# Side-chain changes at a nanobody interface with a DUF3224 protein

The surface covered by this nanobody consists mostly of β-strands, together with short loops rich in glycine and alanine. It offers exposed backbone, threonines, aromatic rings and several acidic side chains. The target is a DUF3224 domain-containing protein from the Terrabacteria group, and the binder is a VHH of 118 residues.

Target sequence: MSVKASGTFDVTGWDEQAKDTRPDGTVVTRVRVTKTFHGDLAGTSVTEIQTVTTAAGPTAYVGVECFEGTLHGRKGTFVLQHSAGNDAAGEEWLRWQIVSTSGTGALAGLHGEGQITVDGDGRHFYALDYELP

Starting binder sequence: QVQLVESGGGMVQPGGSLRLSCAASGFAILFYWMSWVRRAPGKGPEWVSTISQKRGTTNYADSVKGRFTISRDNAKNTLYLQMNSLKPEDTALYYCAARMFLFPDTHWGQGTQVTVSS

Predicted starting complex, target first:
Amino acid sequence: MSVKASGTFDVTGWDEQAKDTRPDGTVVTRVRVTKTFHGDLAGTSVTEIQTVTTAAGPTAYVGVECFEGTLHGRKGTFVLQHSAGNDAAGEEWLRWQIVSTSGTGALAGLHGEGQITVDGDGRHFYALDYELP
Amino acid sequence: QVQLVESGGGMVQPGGSLRLSCAASGFAILFYWMSWVRRAPGKGPEWVSTISQKRGTTNYADSVKGRFTISRDNAKNTLYLQMNSLKPEDTALYYCAARMFLFPDTHWGQGTQVTVSS
Repeated sequence: MSVKASGTFDVTGWDEQAKDTRPDGTVVTRVRVTKTFHGDLAGTSVTEIQTVTTAAGPTAYVGVECFEGTLHGRKGTFVLQHSAGNDAAGEEWLRWQIVSTSGTGALAGLHGEGQITVDGDGRHFYALDYELP
Repeated sequence: QVQLVESGGGMVQPGGSLRLSCAASGFAILFYWMSWVRRAPGKGPEWVSTISQKRGTTNYADSVKGRFTISRDNAKNTLYLQMNSLKPEDTALYYCAARMFLFPDTHWGQGTQVTVSS
């Protein structure tokens, strides 16, 4: 009984909090990211991430994304696990997964996962496959 | 330490061609989406073209489709823009940009001037 939700978002803030350069040239950065969502999700999120940039080039990040707003008109909040990166060949990967039981209000019981893509001019698109009881 | 340096700009008559280069240092472009953005006098930035890190995906603004070709040479750490059939409205400062997939943080060059006039 999966429902699909889609739209776009803008990254409205990218606030580097701390940076640590390791002896091998790996850089670990803690960043607070803010977003505004449009479409089937309408609202905002704040994501606390750590990014890793290696001297050889591959990068990754992991974080916790807290959304507040509406999903298909249902008001509430929920939390997603958010990670992404690339490998030595440059292949990209991403996980964007709702943390079970994190939904509040009309989103109580929400679970699911999604994808984020970027078009040629840098616009972010999302797709979420979710279930509500 | 991260740098993007554009070159290949200049003056050219309408209908002419130029090839822009963007040499990267301090990072490997293989792991980045690479773009060209231009700024005409008195105008804001205009996206021109993007090539993904997978090399098979290129995108162009409608105003340049069929005339411009973006390419990358990951071994030389260099991005290119072949510009054909140039028009006066292509006159602008052309910037190279690099960003990671999904991140807004972008490395920028200082630009190379392209002037198309009789």

All structures and binding outcomes here are computed predictions, not assay results. Each mutant is made from, and compared with, the best design so far, called the template. Residues are numbered sequentially along each chain, not by an antibody scheme, and belong to the binder unless assigned to the target.

## F31->T and T50->G

Introduced together, F31->T and T50->G are predicted to loosen binding. In the template, F31 of CDR1 rests against target G57, P58, N86, A88 and G90, while T50 of CDR2 hydrogen-bonds to the backbone of target G120. The mutant cannot be placed reliably, and either loss could be responsible.

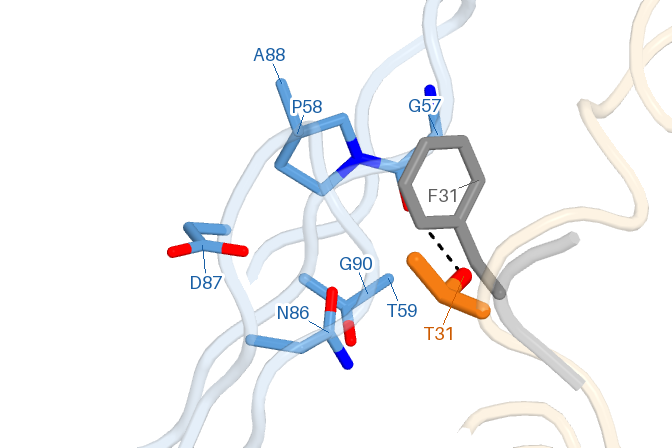
F31->T beside target G57, P58, N86 and A88, with the old side chain in gray, the new in orange and target residues in blue. In every panel, a dashed line is a polar contact in that particular model; a bond that most other predictions lack is treated as absent in the text.

## Q53->Y

The predicted binding outlook for Q53->Y is negative. Q53 of CDR2 hydrogen-bonds to target E92 and the backbone of target G90. No dependable structure emerges with tyrosine, whose ring may be too bulky for this site.

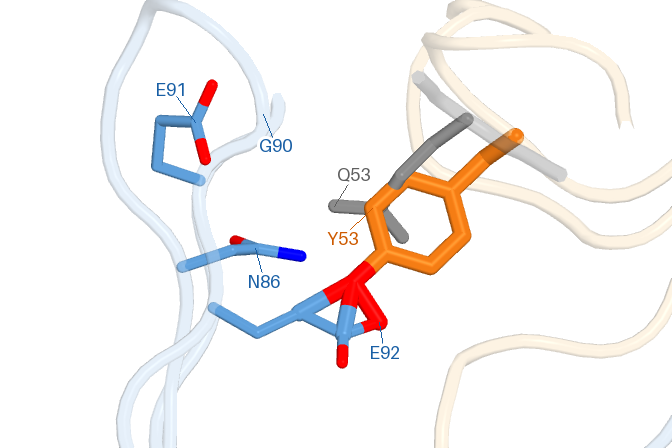
Q53->Y near target N86, G90, E91 and E92.

## F101->H

With F101->H, modelled target engagement is comparable to the template's. Both rings at this CDR3 position lie against target E92, and histidine adds a hydrogen bond to it. The cost of desolvating a more polar ring may cancel that gain, and F101 stays.

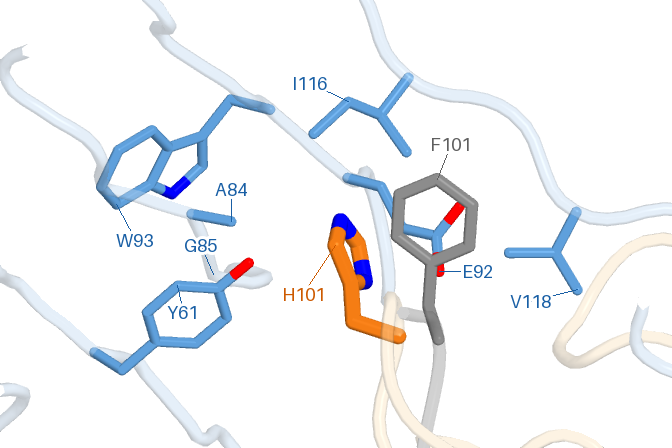
F101->H among target A84, G85, E92 and V118.

## W33->I

Carrying W33->I, the binder is expected to attach less firmly. W33 of CDR1 donates a hydrogen bond to target E92. Isoleucine has neither the donor nor the broad ring, which plausibly explains the decline, although the mutant's placement is uncertain.

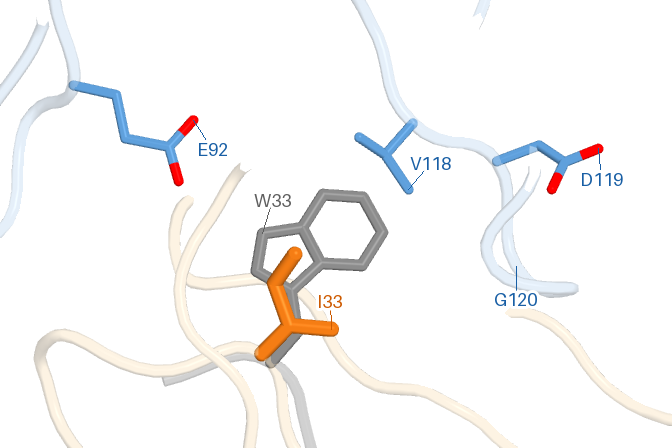
W33->I beside target E92, V118, D119 and G120.

## M100->R and F103->M

With M100->R and F103->M in CDR3, predicted affinity increases greatly. M100 simply touches target T59, whereas arginine also hydrogen-bonds to it and to the backbone of target G57. At position 103, methionine keeps the contacts with target W14 and T51 but gives up those with target I49 and Y61.

Arginine's donors seem well suited to these oxygen atoms, though neither change is tested alone. Both enter the template.

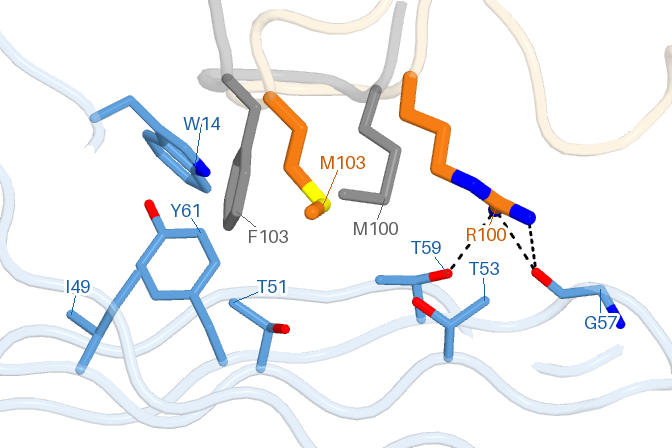
M100->R and F103->M with target W14, T51, G57, T59 and Y61.

## Q53->G and F101->I

The mutant with Q53->G and F101->I is predicted to bind far worse. Glycine gives up the hydrogen bond to target G90, and isoleucine lies against target I116 and V118 instead of target E92. A new salt bridge between R55 and target E91 apparently does not compensate. This pair alone cannot show which change is costly.

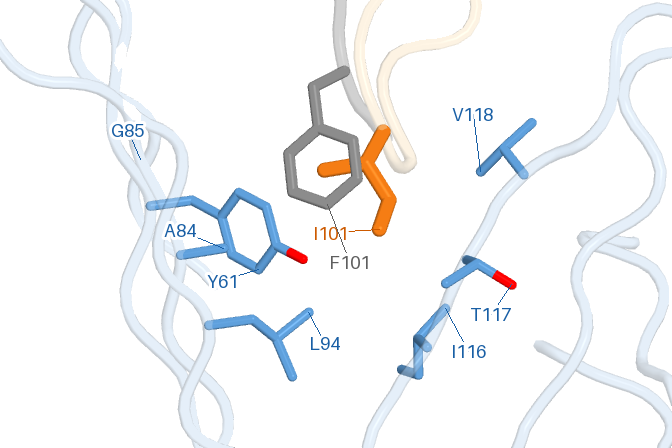
F101->I among target Y61, L94, I116 and V118.

## M103->R

Built into the template, M103->R loosens computed binding sharply. Methionine lies against target W14 and T51, and the arginine mutant yields no trustworthy arrangement. A charged group is probably hard to bury in this patch.

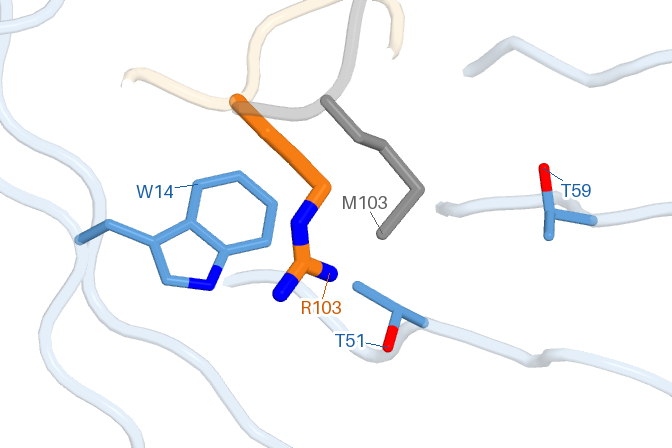
M103->R beside target W14, T51 and T59.

## T50->Q

For T50->Q, the computed outlook is strongly negative. Glutamine still touches target G120 but loses threonine's hydrogen bond to its backbone. The short hydroxyl-bearing side chain appears to meet this loop at a distance that the longer amide cannot match.

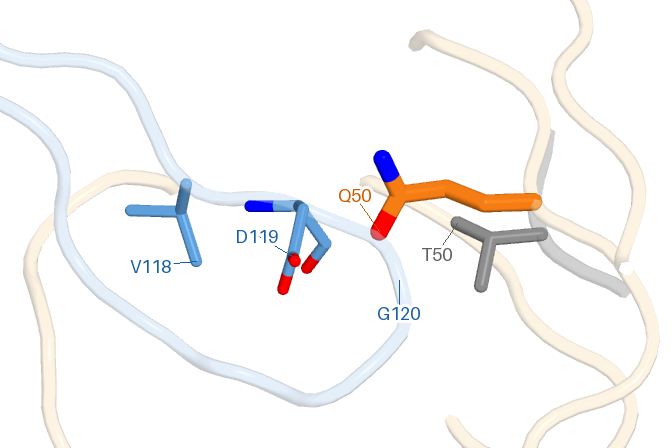
T50->Q next to target V118, D119 and G120.

## Q53->G

On its own, Q53->G improves predicted engagement. Glycine loses the hydrogen bond to target G90 and only grazes target E92, but neighbouring K54 now rests on target G90. Removing the side chain may let CDR2 settle closer, and the change joins the template. The same change failed alongside F101->I, which points to isoleucine as the liability in that pair.

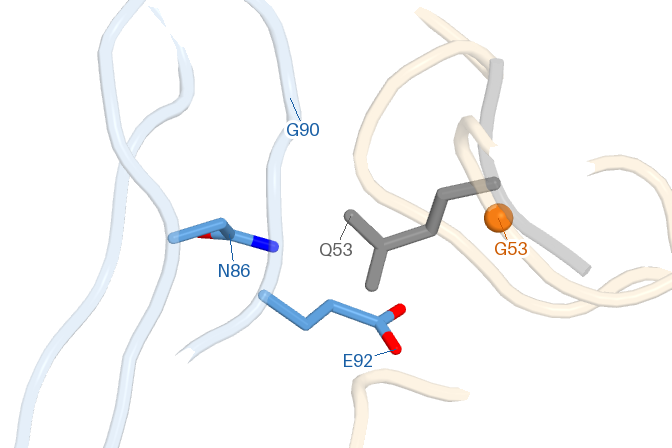
Q53->G near target N86, G90 and E92.

## M103->R with G53 in place

When the updated template carries M103->R, it is expected to attach far less firmly. Arginine retains contact with target W14 but not target T51, and R100 loses its hydrogen bond to target G57. The charge seems to unsettle neighbouring parts of CDR3 as well as its own site.

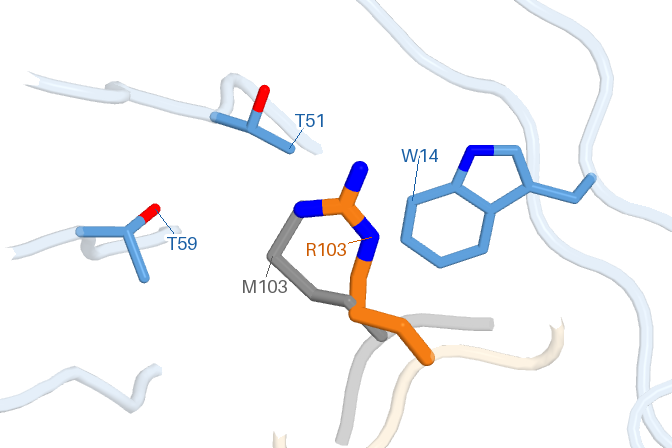
M103->R with target W14, T51 and T59.

## L102->I

Following L102->I, predicted affinity decreases. Leucine in CDR3 spans target Y61 and V118, whereas isoleucine sits against target T59, A60, Y61 and A84. These contacts do not readily explain the decline, though branching near the backbone may constrain the loop.

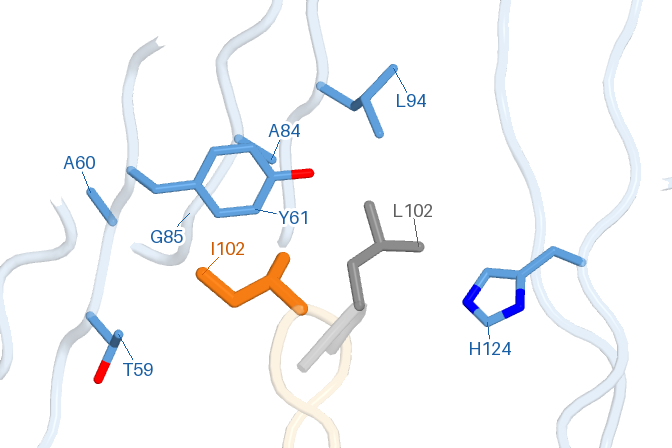
L102->I among target T59, A60, Y61 and A84.

## F31->W

The F31->W mutant is modelled as binding worse. Tryptophan keeps phenylalanine's contacts, reaches target N86 and A89, and hydrogen-bonds to the backbone of target A56. The added contacts leave the result unexplained, and show that a larger footprint need not be a better fit.

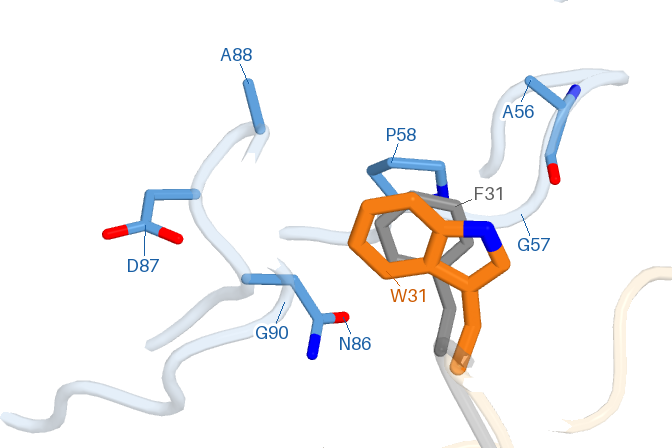
F31->W beside target A56, G57, P58, N86 and A88.

## M103->F and T106->I

Placed in the template, M103->F and T106->I preserve predicted binding. Phenylalanine touches target W14 and T51 as methionine does, and adds target Y61. Position 106 of CDR3 makes no lasting contact in either form, and neither change is kept.

Unless T106->I masks a difference, position 103 accepts both nonpolar residues. This suggests, without isolating it, that M100->R drives the earlier gain.

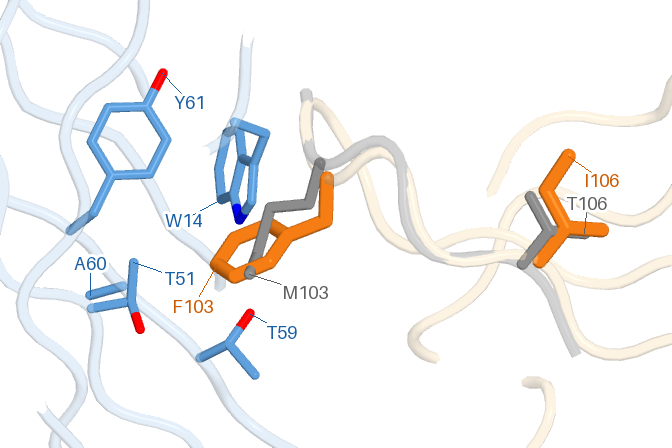
M103->F and T106->I, shown with target W14, T51 and Y61.

## G53->R and P104->M

Modelled engagement is greatly reduced by G53->R with P104->M. Arginine forms a salt bridge with target E92, while W33 and F101 lose their contacts with that residue. In CDR3, proline touches target W14, and methionine also reaches target V11 and Y61, but R100 loses its bond to target G57. Competition for the glutamate or loss of proline's rigidity could each contribute.

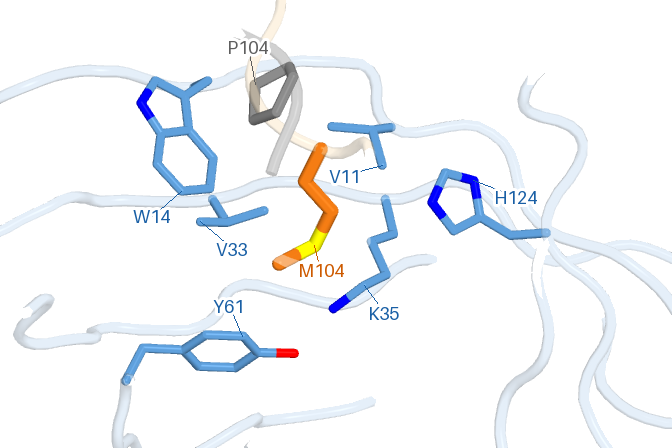
P104->M near target V11, W14 and Y61.

## S52->R

Carrying S52->R, the binder is predicted to attach more firmly. Serine at this CDR2 position has no steady partner, whereas arginine hydrogen-bonds to the backbone of target V118. K54 also gains a backbone-to-backbone hydrogen bond with target G90 and contacts with target A89 and E91. The long, positive side chain probably suits this acidic neighbourhood, and the change is carried forward.

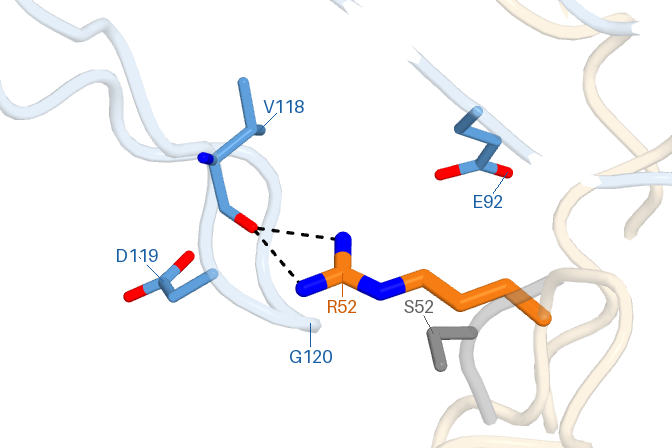
S52->R beside target E92, V118, D119 and G120.

## K54->G

With K54->G, affinity is expected to stay about level. Glycine loses lysine's packing against target A89, G90 and E91 but keeps the backbone hydrogen bond, and R55 comes to rest on target E91. The main chain appears to matter more here than the side chain. The template retains K54.

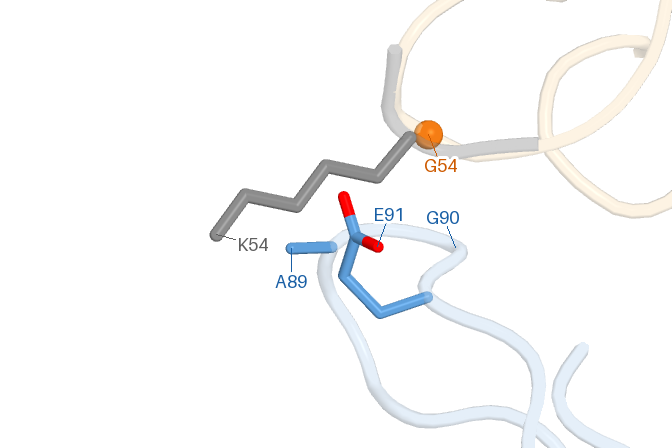
K54->G next to target A89, G90 and E91.

## S52->R, Q53->G, M100->R and F103->M together

The best design overall carries these four changes and is predicted to bind far better than the start, with a confidently modelled interface.

Final binder sequence: QVQLVESGGGMVQPGGSLRLSCAASGFAILFYWMSWVRRAPGKGPEWVSTIRGKRGTTNYADSVKGRFTISRDNAKNTLYLQMNSLKPEDTALYYCAARRFLMPDTHWGQGTQVTVSS

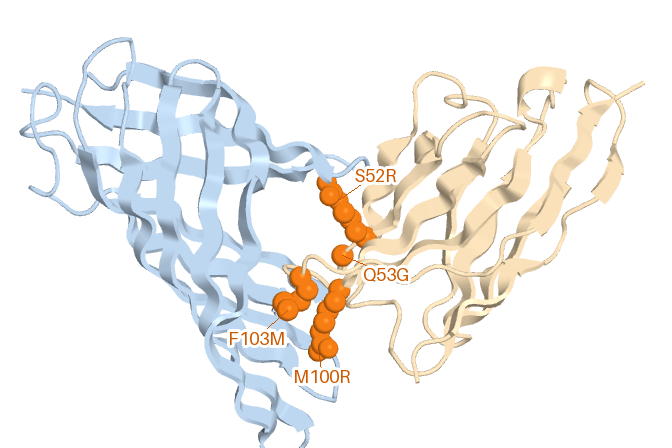
The final complex, with the target in pale blue, the binder in pale orange and side chains that differ from the start as orange spheres.

The predictions favor a binder that hydrogen-bonds to the target's exposed backbone and covers its strands with nonpolar side chains. In CDR3, they favor arginine at 100 facing target G57 and T59, an aromatic ring at 101 against target E92, and leucine at 102. Methionine or phenylalanine suits 103, which joins P104 on target W14. In CDR1, F31 spans target P58 and A88, and W33 supplies a donor to target E92. Framework W47 and the short hydroxyl of T50 hold the backbone of target G120, while arginine at 52 reaches that of target V118. Glycine is preferred at 53, and the side chain at 54 appears dispensable.

The predictions disfavor arginine at 103, glutamine at 50, bulk at 53, tryptophan at 31, and isoleucine at 33, 101 or 102. Extra contacts alone are a poor guide on this surface, particularly when existing hydrogen bonds are lost alongside them.